Substitutions in a minibinder against a bacterial PTS EIIA type-2 domain-containing protein

Target sequence: MKLSTLINPGLIFPDLAENSKETLLSSLIDSLCLTDSSLKNSTINQLILKREELCSTALDNYVAVPHARIPGISKTYACIGICEKGVDFGSIDELKTKIFILILHPENAGNFHLEILRSVANIFGQKDIVEEILSKKNKDQIFQIIKSNEQQ

Starting minibinder, 92 residues: SKTFKKYLKRFKKKMKEMIDVLREIKDEGDDDIKEIIDDAIEEFEELIEEVEKLSDSGDDEPSEFLAMLLMMFKLDDMYDFLQEVIEEFDNN

In silico complex, binder last:
Amino acid sequence: MKLSTLINPGLIFPDLAENSKETLLSSLIDSLCLTDSSLKNSTINQLILKREELCSTALDNYVAVPHARIPGISKTYACIGICEKGVDFGSIDELKTKIFILILHPENAGNFHLEILRSVANIFGQKDIVEEILSKKNKDQIFQIIKSNEQQ
Amino acid sequence: SKTFKKYLKRFKKKMKEMIDVLREIKDEGDDDIKEIIDDAIEEFEELIEEVEKLSDSGDDEPSEFLAMLLMMFKLDDMYDFLQEVIEEFDNN
């Protein structure tokens, strides 16, 4: 299962404007929940924030991977948020985080799919690809960059 | 890389903190709980060792990023297990 099987242009939110960790995550979660009425916004918000308190999900290259195990969902969900100004997420390179790859996974399906994480790394582990994504404002263009690079 | 090494240090610190909590609970648990905790601690320590091998390999950017992602998600498993143990112990 690759990242492009979990997302489409409608799950890319390129214009997040919040300036704190909590408000940015809340806005991203709200946007995802609007796409699927089975997702319970308050439960997801609570669990994502609880996971962030354990250890920040911010990595380098302006990227964070907010994620949580969500009771009651039957499949993995993902979406991508972009905040050009960036938010302080405690990244290991001390830069503000600009790209947020939200992943919600079910209680019973194991904790991750290696192929999804490999896709994320192939795209967001490469500085030039991250910079190309940040240069675009069009969700269809961003999706094509993701699809072209997830197998590398 | 320096960033990858900083992440490994942060990850190992958090894992060791969870192992310390498990050991404290183990000291007050019955034999069944002790064995479950011991098995989990062994698995966590094996993961730390695997992570150290990755830092020594000098891999390219995507390989280091993937390693960070795998560790990040594995931390969830450790945390979920710790919470299950705490809940079991509290319920008596």
């Amino acid at each position: 299962m690759k990242l492009s099987t979990l997302i489409n242009p409608g799950l890319i939110f390129p214009d997040l404007a919040e300036n704190s960790k909590e408000t940015l995550l809340s806005s991203l979660i709200d946007s995802l929940c609007l796409t699927d009425s089975s997702l319970k916004n308050s439960t997801i918000n609570q669990l994502i924030l609880k996971r962030e308190e354990l250890c920040s999900t911010a990595l380098d290259n302006y990227v964070a991977v907010p994620h949580a195990r969500i009771p009651g969902i039957s499949k993995t969900y993902a979406c991508i948020g972009i905040c050009e100004k960036g938010v302080d997420f405690g990244s290991i390179d001390e830069l503000k985080t600009k790209i947020f790859i939200l992943i919600l996974h079910p209680e019973n399906a194991g904790n991750f799919h290696l192929e999804i994480l490999r896709s994320v790394a192939n795209i967001f582990g490469q500085k030039d690809i991250v910079e190309e994504i940040l240069s675009k404002k069009n969700k269809d263009q961003i999706f094509q960059i993701i699809k072209s690079n997830e197998q590398q | 890389s320096k960033t990858f090494k900083k992440y490994l240090k942060r990850f190992k610190k958090k894992m060791k903190e969870m192992i310390d909590v498990l050991r404290e609970i183990k000291d007050e648990g019955d034999d069944d709980i002790k064995e479950i905790i011991d098995d989990a601690i062994e698995e966590f320590e094996e993961l730390i060792e695997e992570v150290e091998k990755l830092s020594d390999s000098g891999d390219d950017e995507p390989s280091e990023f993937l390693a960070m992602l795998l560790m990040m998600f594995k931390l969830d498993d450790m945390y979920d297990f710790l919470q299950e143990v705490i809940e079991e112990f509290d319920n008596n």

The site on this PTS EIIA protein has a nonpolar patch formed by L59, V63, V65, L117, V120, A121 and F124. Alongside it are the target's polar R51, H67 and R69, and loops carrying D60 and I92. The binder lays helix 3 across the patch and toward the two arginines, while helix 1 meets the loops.

All structures and binding effects here come from computation, and only experiments could confirm them. Each candidate is made from and compared with the baseline, the best design up to that point.

1. What happens when the binder takes R10V, L66F and L69M? Predicted affinity holds steady. F66 covers the same target residues as the leucine did, L117, R118 and A121, and M69 stays on the nonpolar patch, though it loses target V65. V10 gives up a hydrogen bond to the backbone of target G90. Both helix 3 substitutions preserve nonpolar character, which may be why they are tolerated. The starting design remains the baseline.

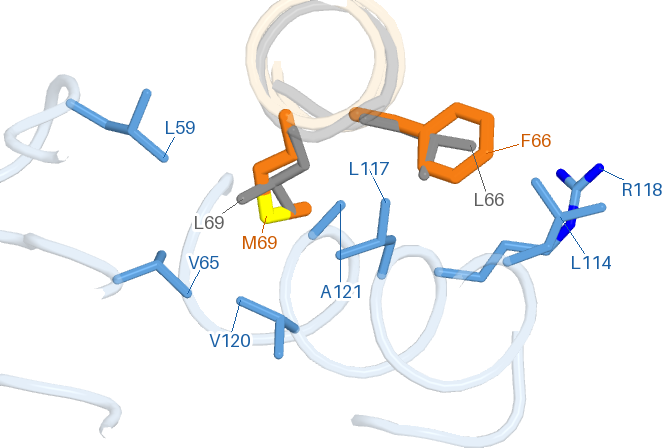
Binder L69M and L66F, with old side chains in gray and new ones in orange, beside target L59, V65, L117, R118 and A121 in blue. These views use one predicted model apiece and draw its polar contacts as dashes; only those that persist from model to model count as bonds in the text.

2. How does the binder fare with F73V, D76Q and D77L? Its predicted affinity falls. Q76 still hydrogen bonds to target R51 but lacks the aspartate's salt bridge to it and hydrogen bond to H67. L77 cannot pair with target R69, and V73 trades target V65, H67 and L117 for F112. Removing negative charge beside two arginines is a plausible cost, although this candidate does not separate the three substitutions.

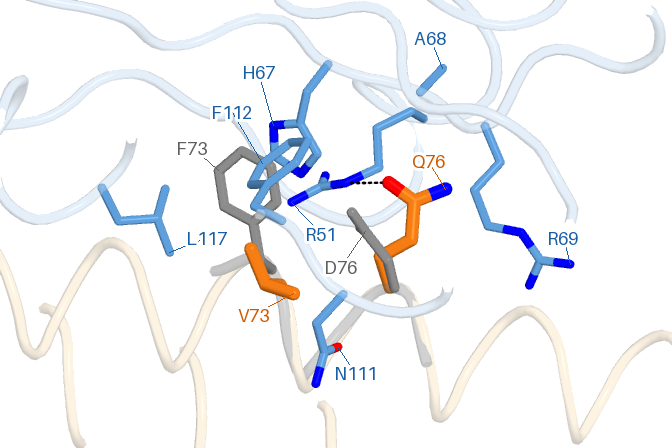
Binder D76Q and F73V with target R51, H67, R69, F112 and L117.

3. What do two larger aromatics in helix 3, L69Y and F73W, do? Predicted affinity falls sharply. Binder L69 touched target L59, V65, L117, V120 and A121, whereas the tyrosine keeps only V65 and L117. W73 leaves the phenylalanine's partners for target R69, H105 and A109. The bulkier pair, each with a polar group, probably fits the nonpolar surface poorly.

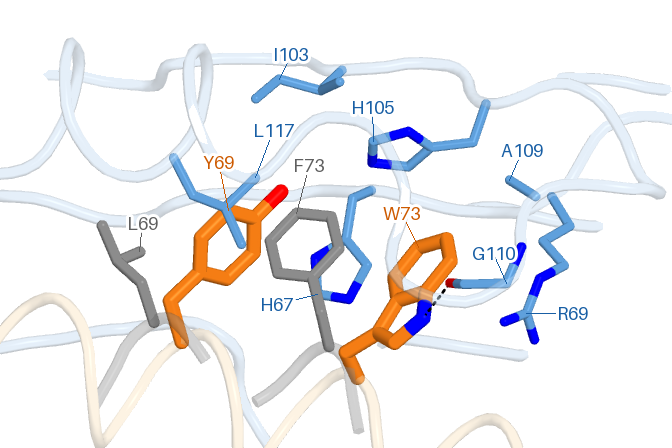
Binder F73W and L69Y near target H67, R69, H105, A109 and L117.

4. Does pairing Y7R with F73Y change the binder's standing? Predicted affinity is about the same. R7 keeps the tyrosine's contacts with target L59 and I92, and adds a salt bridge to D60 and hydrogen bonds to S91 and the A58 backbone. Y73 hydrogen bonds to target H105, while binder R10 loses its bond to target G90. New polar contacts may only repay the cost of displacing water.

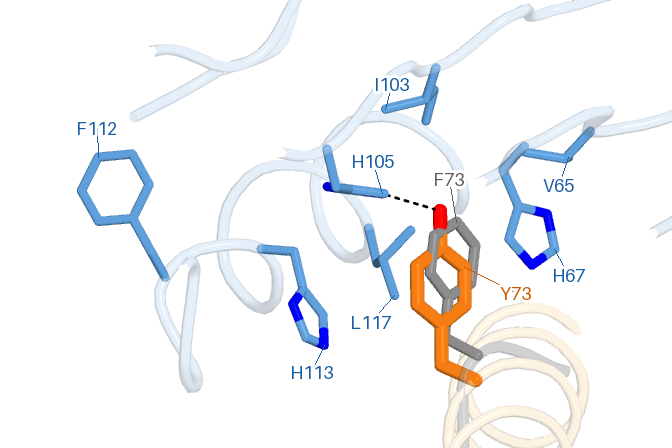
Binder F73Y among target V65, H67, H105, H113 and L117.

5. What follows from the binder substitutions M72V, L75F and D77N? There is little change in predicted affinity. The shorter V72 retains target T57 but no longer reaches L59 or H67. F75 rests on target L54 and C55 as the leucine did, and N77 only grazes target R69, with the salt bridge gone. Neither that bridge nor the methionine's full reach appears essential here.

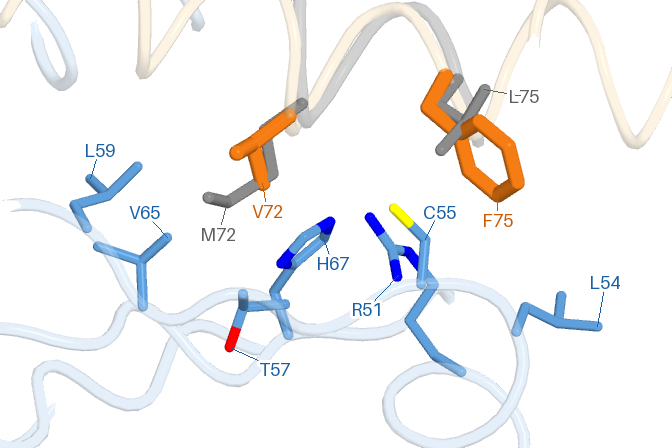
Binder M72V and L75F beside target L54, C55, T57, L59 and H67.

6. Where do Y7W, F65M and M72R leave the binder? Predicted affinity falls below the baseline's. W7 loses target L59, and M65 loses target V63. R72 hydrogen bonds to the backbone of target S56 and A58 but gives up packing against T57 and H67. Thinner nonpolar packing could be responsible, as could a positive charge placed near target R51.

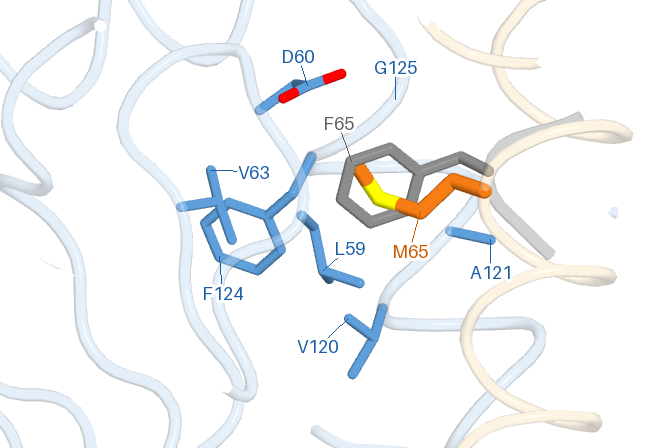
Binder F65M with target L59, V63, A121, F124 and G125.

7. What is the effect of E61N with M72Y in the binder? The pair leaves predicted affinity essentially level. E61 only brushed the target, and the asparagine makes no lasting contact. Y72 keeps target T57 and L59, loses H67, and hydrogen bonds to the S56 and A58 backbone. Arginine made those same bonds in candidate 6, so they do not seem to decide the outcome by themselves.

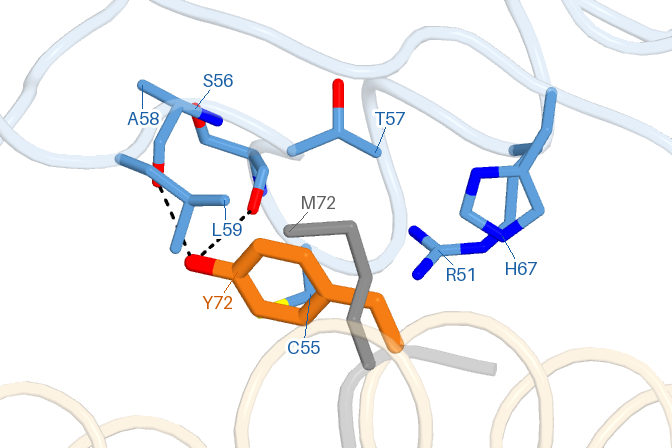
Binder M72Y alongside target S56, T57, A58, L59 and H67.

8. How do two small binder side chains, from M72S and D77A, compare with the originals? Predicted affinity barely moves. S72 sheds the methionine's packing against target T57, L59 and H67 and adds a hydrogen bond to R51. A77 drops the salt bridge to target R69. The contacts do not fully explain why so much packing can be spared, but both positions look permissive.

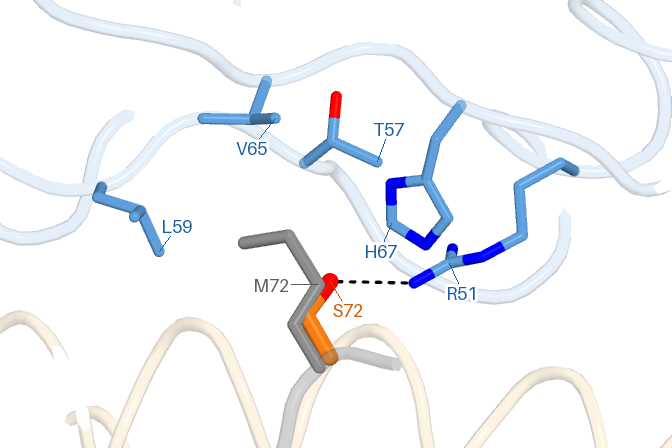
Binder M72S near target R51, T57, L59 and H67.

9. What if the binder carries E61K, L70M and D77G? No clear shift in predicted affinity results. The reversed charge at K61 forms a salt bridge with target D60, and M70 settles against target L114, which the leucine only skimmed. G77 loses the pairing with target R69, and glycine generally makes helices less stable. These gains and losses may cancel, or each may be small.

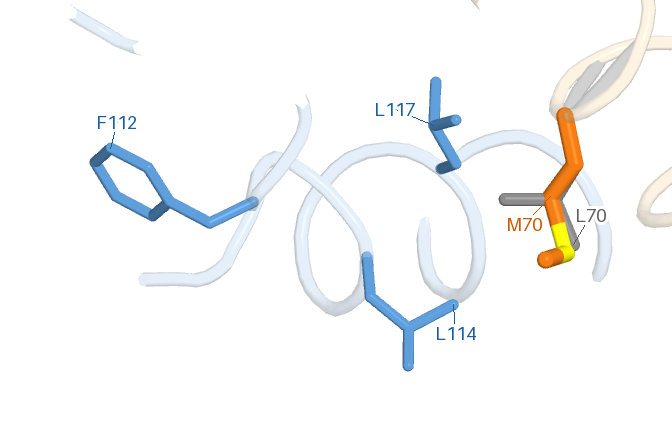
Binder L70M with target F112, L114 and L117.

10. Do the binder histidines of E61H and D77H make a difference? Predicted affinity stays near the baseline's. H61 hydrogen bonds to target D60 and N61 and lies against G125, while H77 finds no stable partner. Position 61 has now held several polar side chains with similar results, suggesting that this edge of the interface is undemanding.

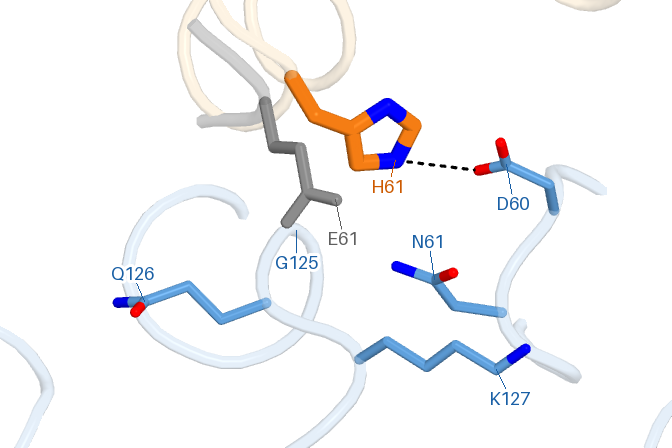
Binder E61H beside target D60, N61, G125, Q126 and K127.

11. What comes of combining K14F and F73V in the binder? Predicted affinity is roughly unchanged. F14 replaces a hydrogen bond to the backbone of target L54 with packing against that residue. V73 again exchanges target V65, H67 and L117 for F112. Since valine is tolerated here, as are several replacements of binder D77 elsewhere, D76Q becomes the likeliest cause of the fall in candidate 2.

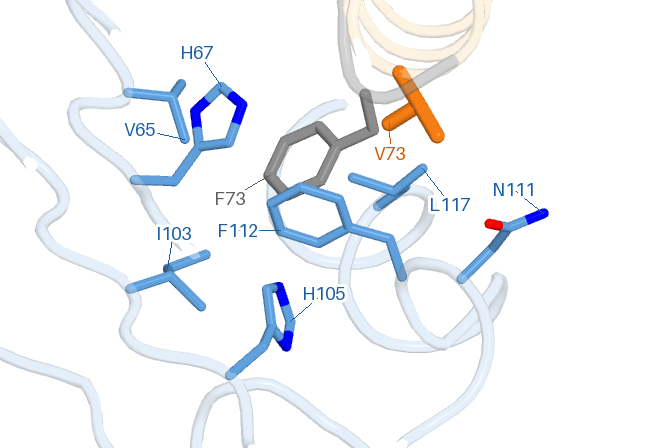
Binder F73V among target V65, H67, F112 and L117.

12. How does the binder respond to M72W and D76Y? It matches the baseline fairly closely in predicted affinity. Y76 loses the salt bridge to target R51 and the hydrogen bond to H67, but spreads over R51, H67, A68, R69 and F112 and bonds to the R69 backbone. W72 lies against target C55, T57 and L59. Broad aromatic contact may compensate for the lost charge. No substitution has been carried forward so far.

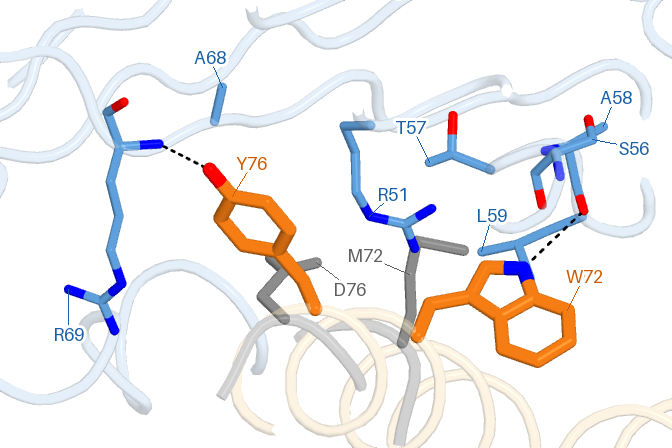
Binder M72W and D76Y with target R51, T57, L59, A68 and R69.

13. What do Y7I and K74L do to the binder? Predicted affinity rises, and this candidate becomes the baseline. I7 keeps target L59 and I92 and adds D60. Binder F11 now reaches target L59, and binder E61 engages target Q126 and K127, although hydrogen bonds from binder K14 and M72 are lost. Position 74 has no persistent target contact before or after. The compact isoleucine may seat helix 1 better, or the leucine may stabilize the binder itself; their contributions cannot be separated.

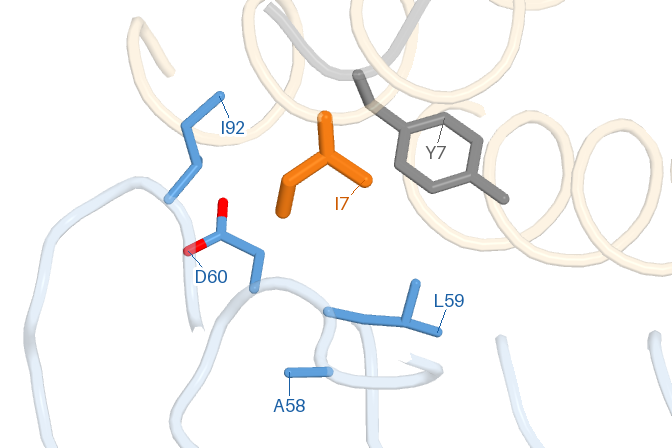
Binder Y7I beside target A58, L59, D60 and I92.

14. With I7 and L74 in place, what results from binder E43D, F73V and D77A? Predicted affinity rises, so all three join the baseline. V73 gives up target H67 for F112 and, unlike in candidates 2 and 11, retains L117. D77 hardly touched target R69 in the preceding baseline, so alanine sacrifices little and may favor the helix. Position 43 makes no regular target contact. Elsewhere, binder K6 gains a salt bridge to target D93, and binder M72 reaches target F112. F73V and D77A each appeared in neutral candidates, so the gain may depend on their combination, the new background or D43.

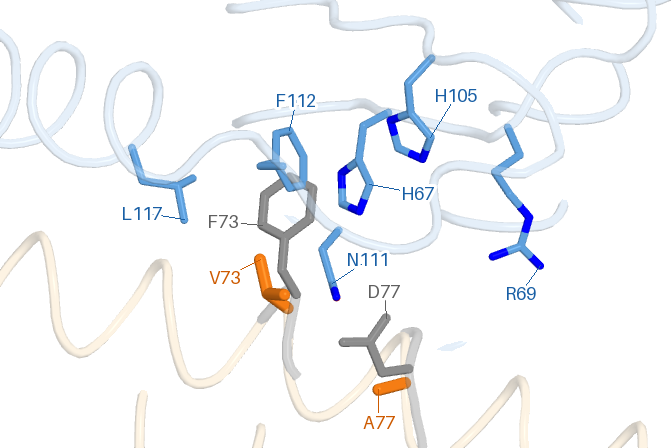
Binder F73V and D77A near target H67, R69, F112 and L117.

15. What is the outcome of binder F4L, F65Y and L69Q? A steep fall in predicted affinity follows. The candidate cannot be placed reliably on the target, so its contacts are unknown. In the baseline, F4 only brushes target D60, but F65 and L69 together cover target L59, V63, L117, V120, A121 and F124. Putting a hydroxyl and an amide on that nonpolar surface is the likely problem.

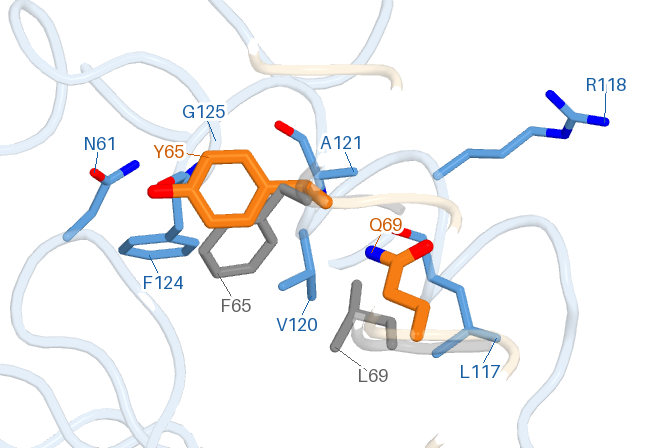
Binder F65Y and L69Q, overlaid on the baseline's pose, with target L117, V120, A121, F124 and G125.

16. How do F11I, L54I and P62V, all in the binder, turn out? Predicted affinity remains much as it was, and none is adopted. V62 adds target A121 and N122 to the proline's contact with Q126. I11 loses target L59 and scarcely reaches C55, while binder position 54 stays out of steady contact. Packing gained on helix 3 may offset packing lost on helix 1.

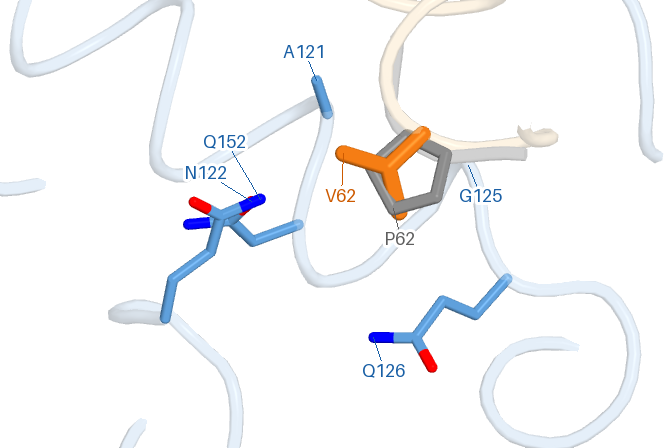
Binder P62V alongside target A121, N122, G125 and Q126.

17. What happens with S1H, D76H and D80Y in the binder? Predicted affinity falls a long way, and no dependable bound arrangement emerges. In the baseline, S1 hydrogen bonds to target D60, D76 pairs with target R51 and H67, and D80 forms a salt bridge with target R69. With binder D77 already replaced, this candidate removes the remaining acids facing those arginines. That probably matters, though S1H could also contribute.

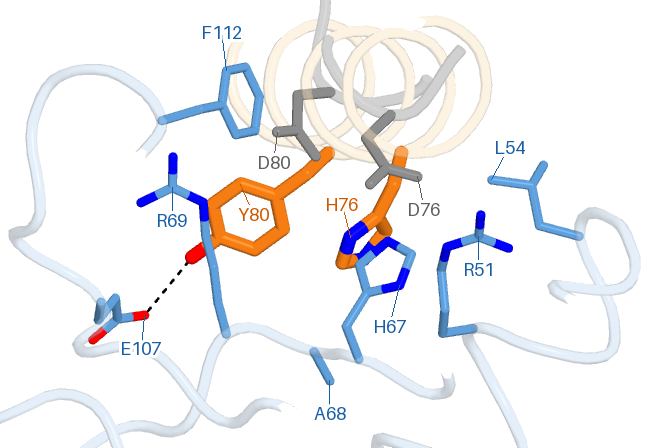
Binder D76H and D80Y with target R51, L54, H67 and R69.

The best design overall is candidate 14, which carries Y7I, E43D, F73V, K74L and D77A. Its predicted affinity is far above that of the starting design, and its interface is modelled with confidence.

Final sequence: SKTFKKILKRFKKKMKEMIDVLREIKDEGDDDIKEIIDDAIEDFEELIEEVEKLSDSGDDEPSEFLAMLLMMVLLDAMYDFLQEVIEEFDNN

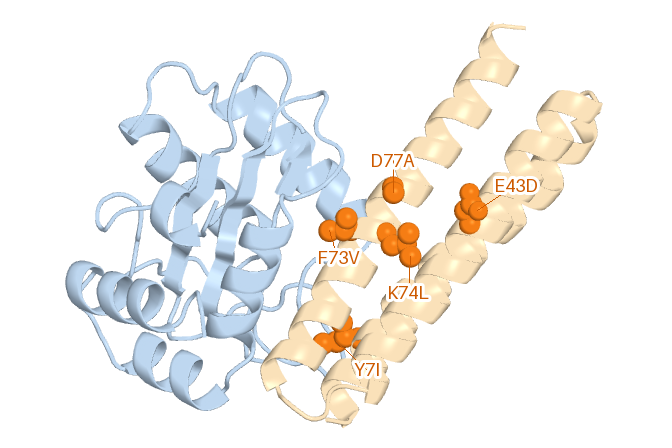
The final complex, with the target in pale blue, the binder in pale orange and the side chains that differ from the start as orange spheres.

The predictions favor a binder with a nonpolar face on helix 3. Binder F65 and L69 carry the contact with the patch around target L59 and A121, supported by L66 and M68. Methionine is tolerated at 69 and phenylalanine at 66. Candidates with tyrosine or glutamine at 69, or methionine or tyrosine at 65, all lose predicted affinity, so these are best avoided, although none was tested alone. Farther along, binder L75 and Y79 cover target L54.

Toward target R51, H67 and R69, the predictions favor keeping binder D76 and D80. Tyrosine at 76 is tolerated alongside W72, but replacing both acids looks risky. Binder position 77 needs no charge. Position 72 accepts many uncharged side chains, while arginine there and tryptophan at 73 appear only in candidates that fare worse.

On helix 1, the favored design sets a compact, nonpolar I7 against target L59, D60 and I92. It combines this with a small V73 against target F112 and L117, and with binder D43, L74 and A77, which make no steady target contact. The predicted gains belong to these substitutions in groups, and extra hydrogen bonds or salt bridges at the rim are no guarantee of a further rise.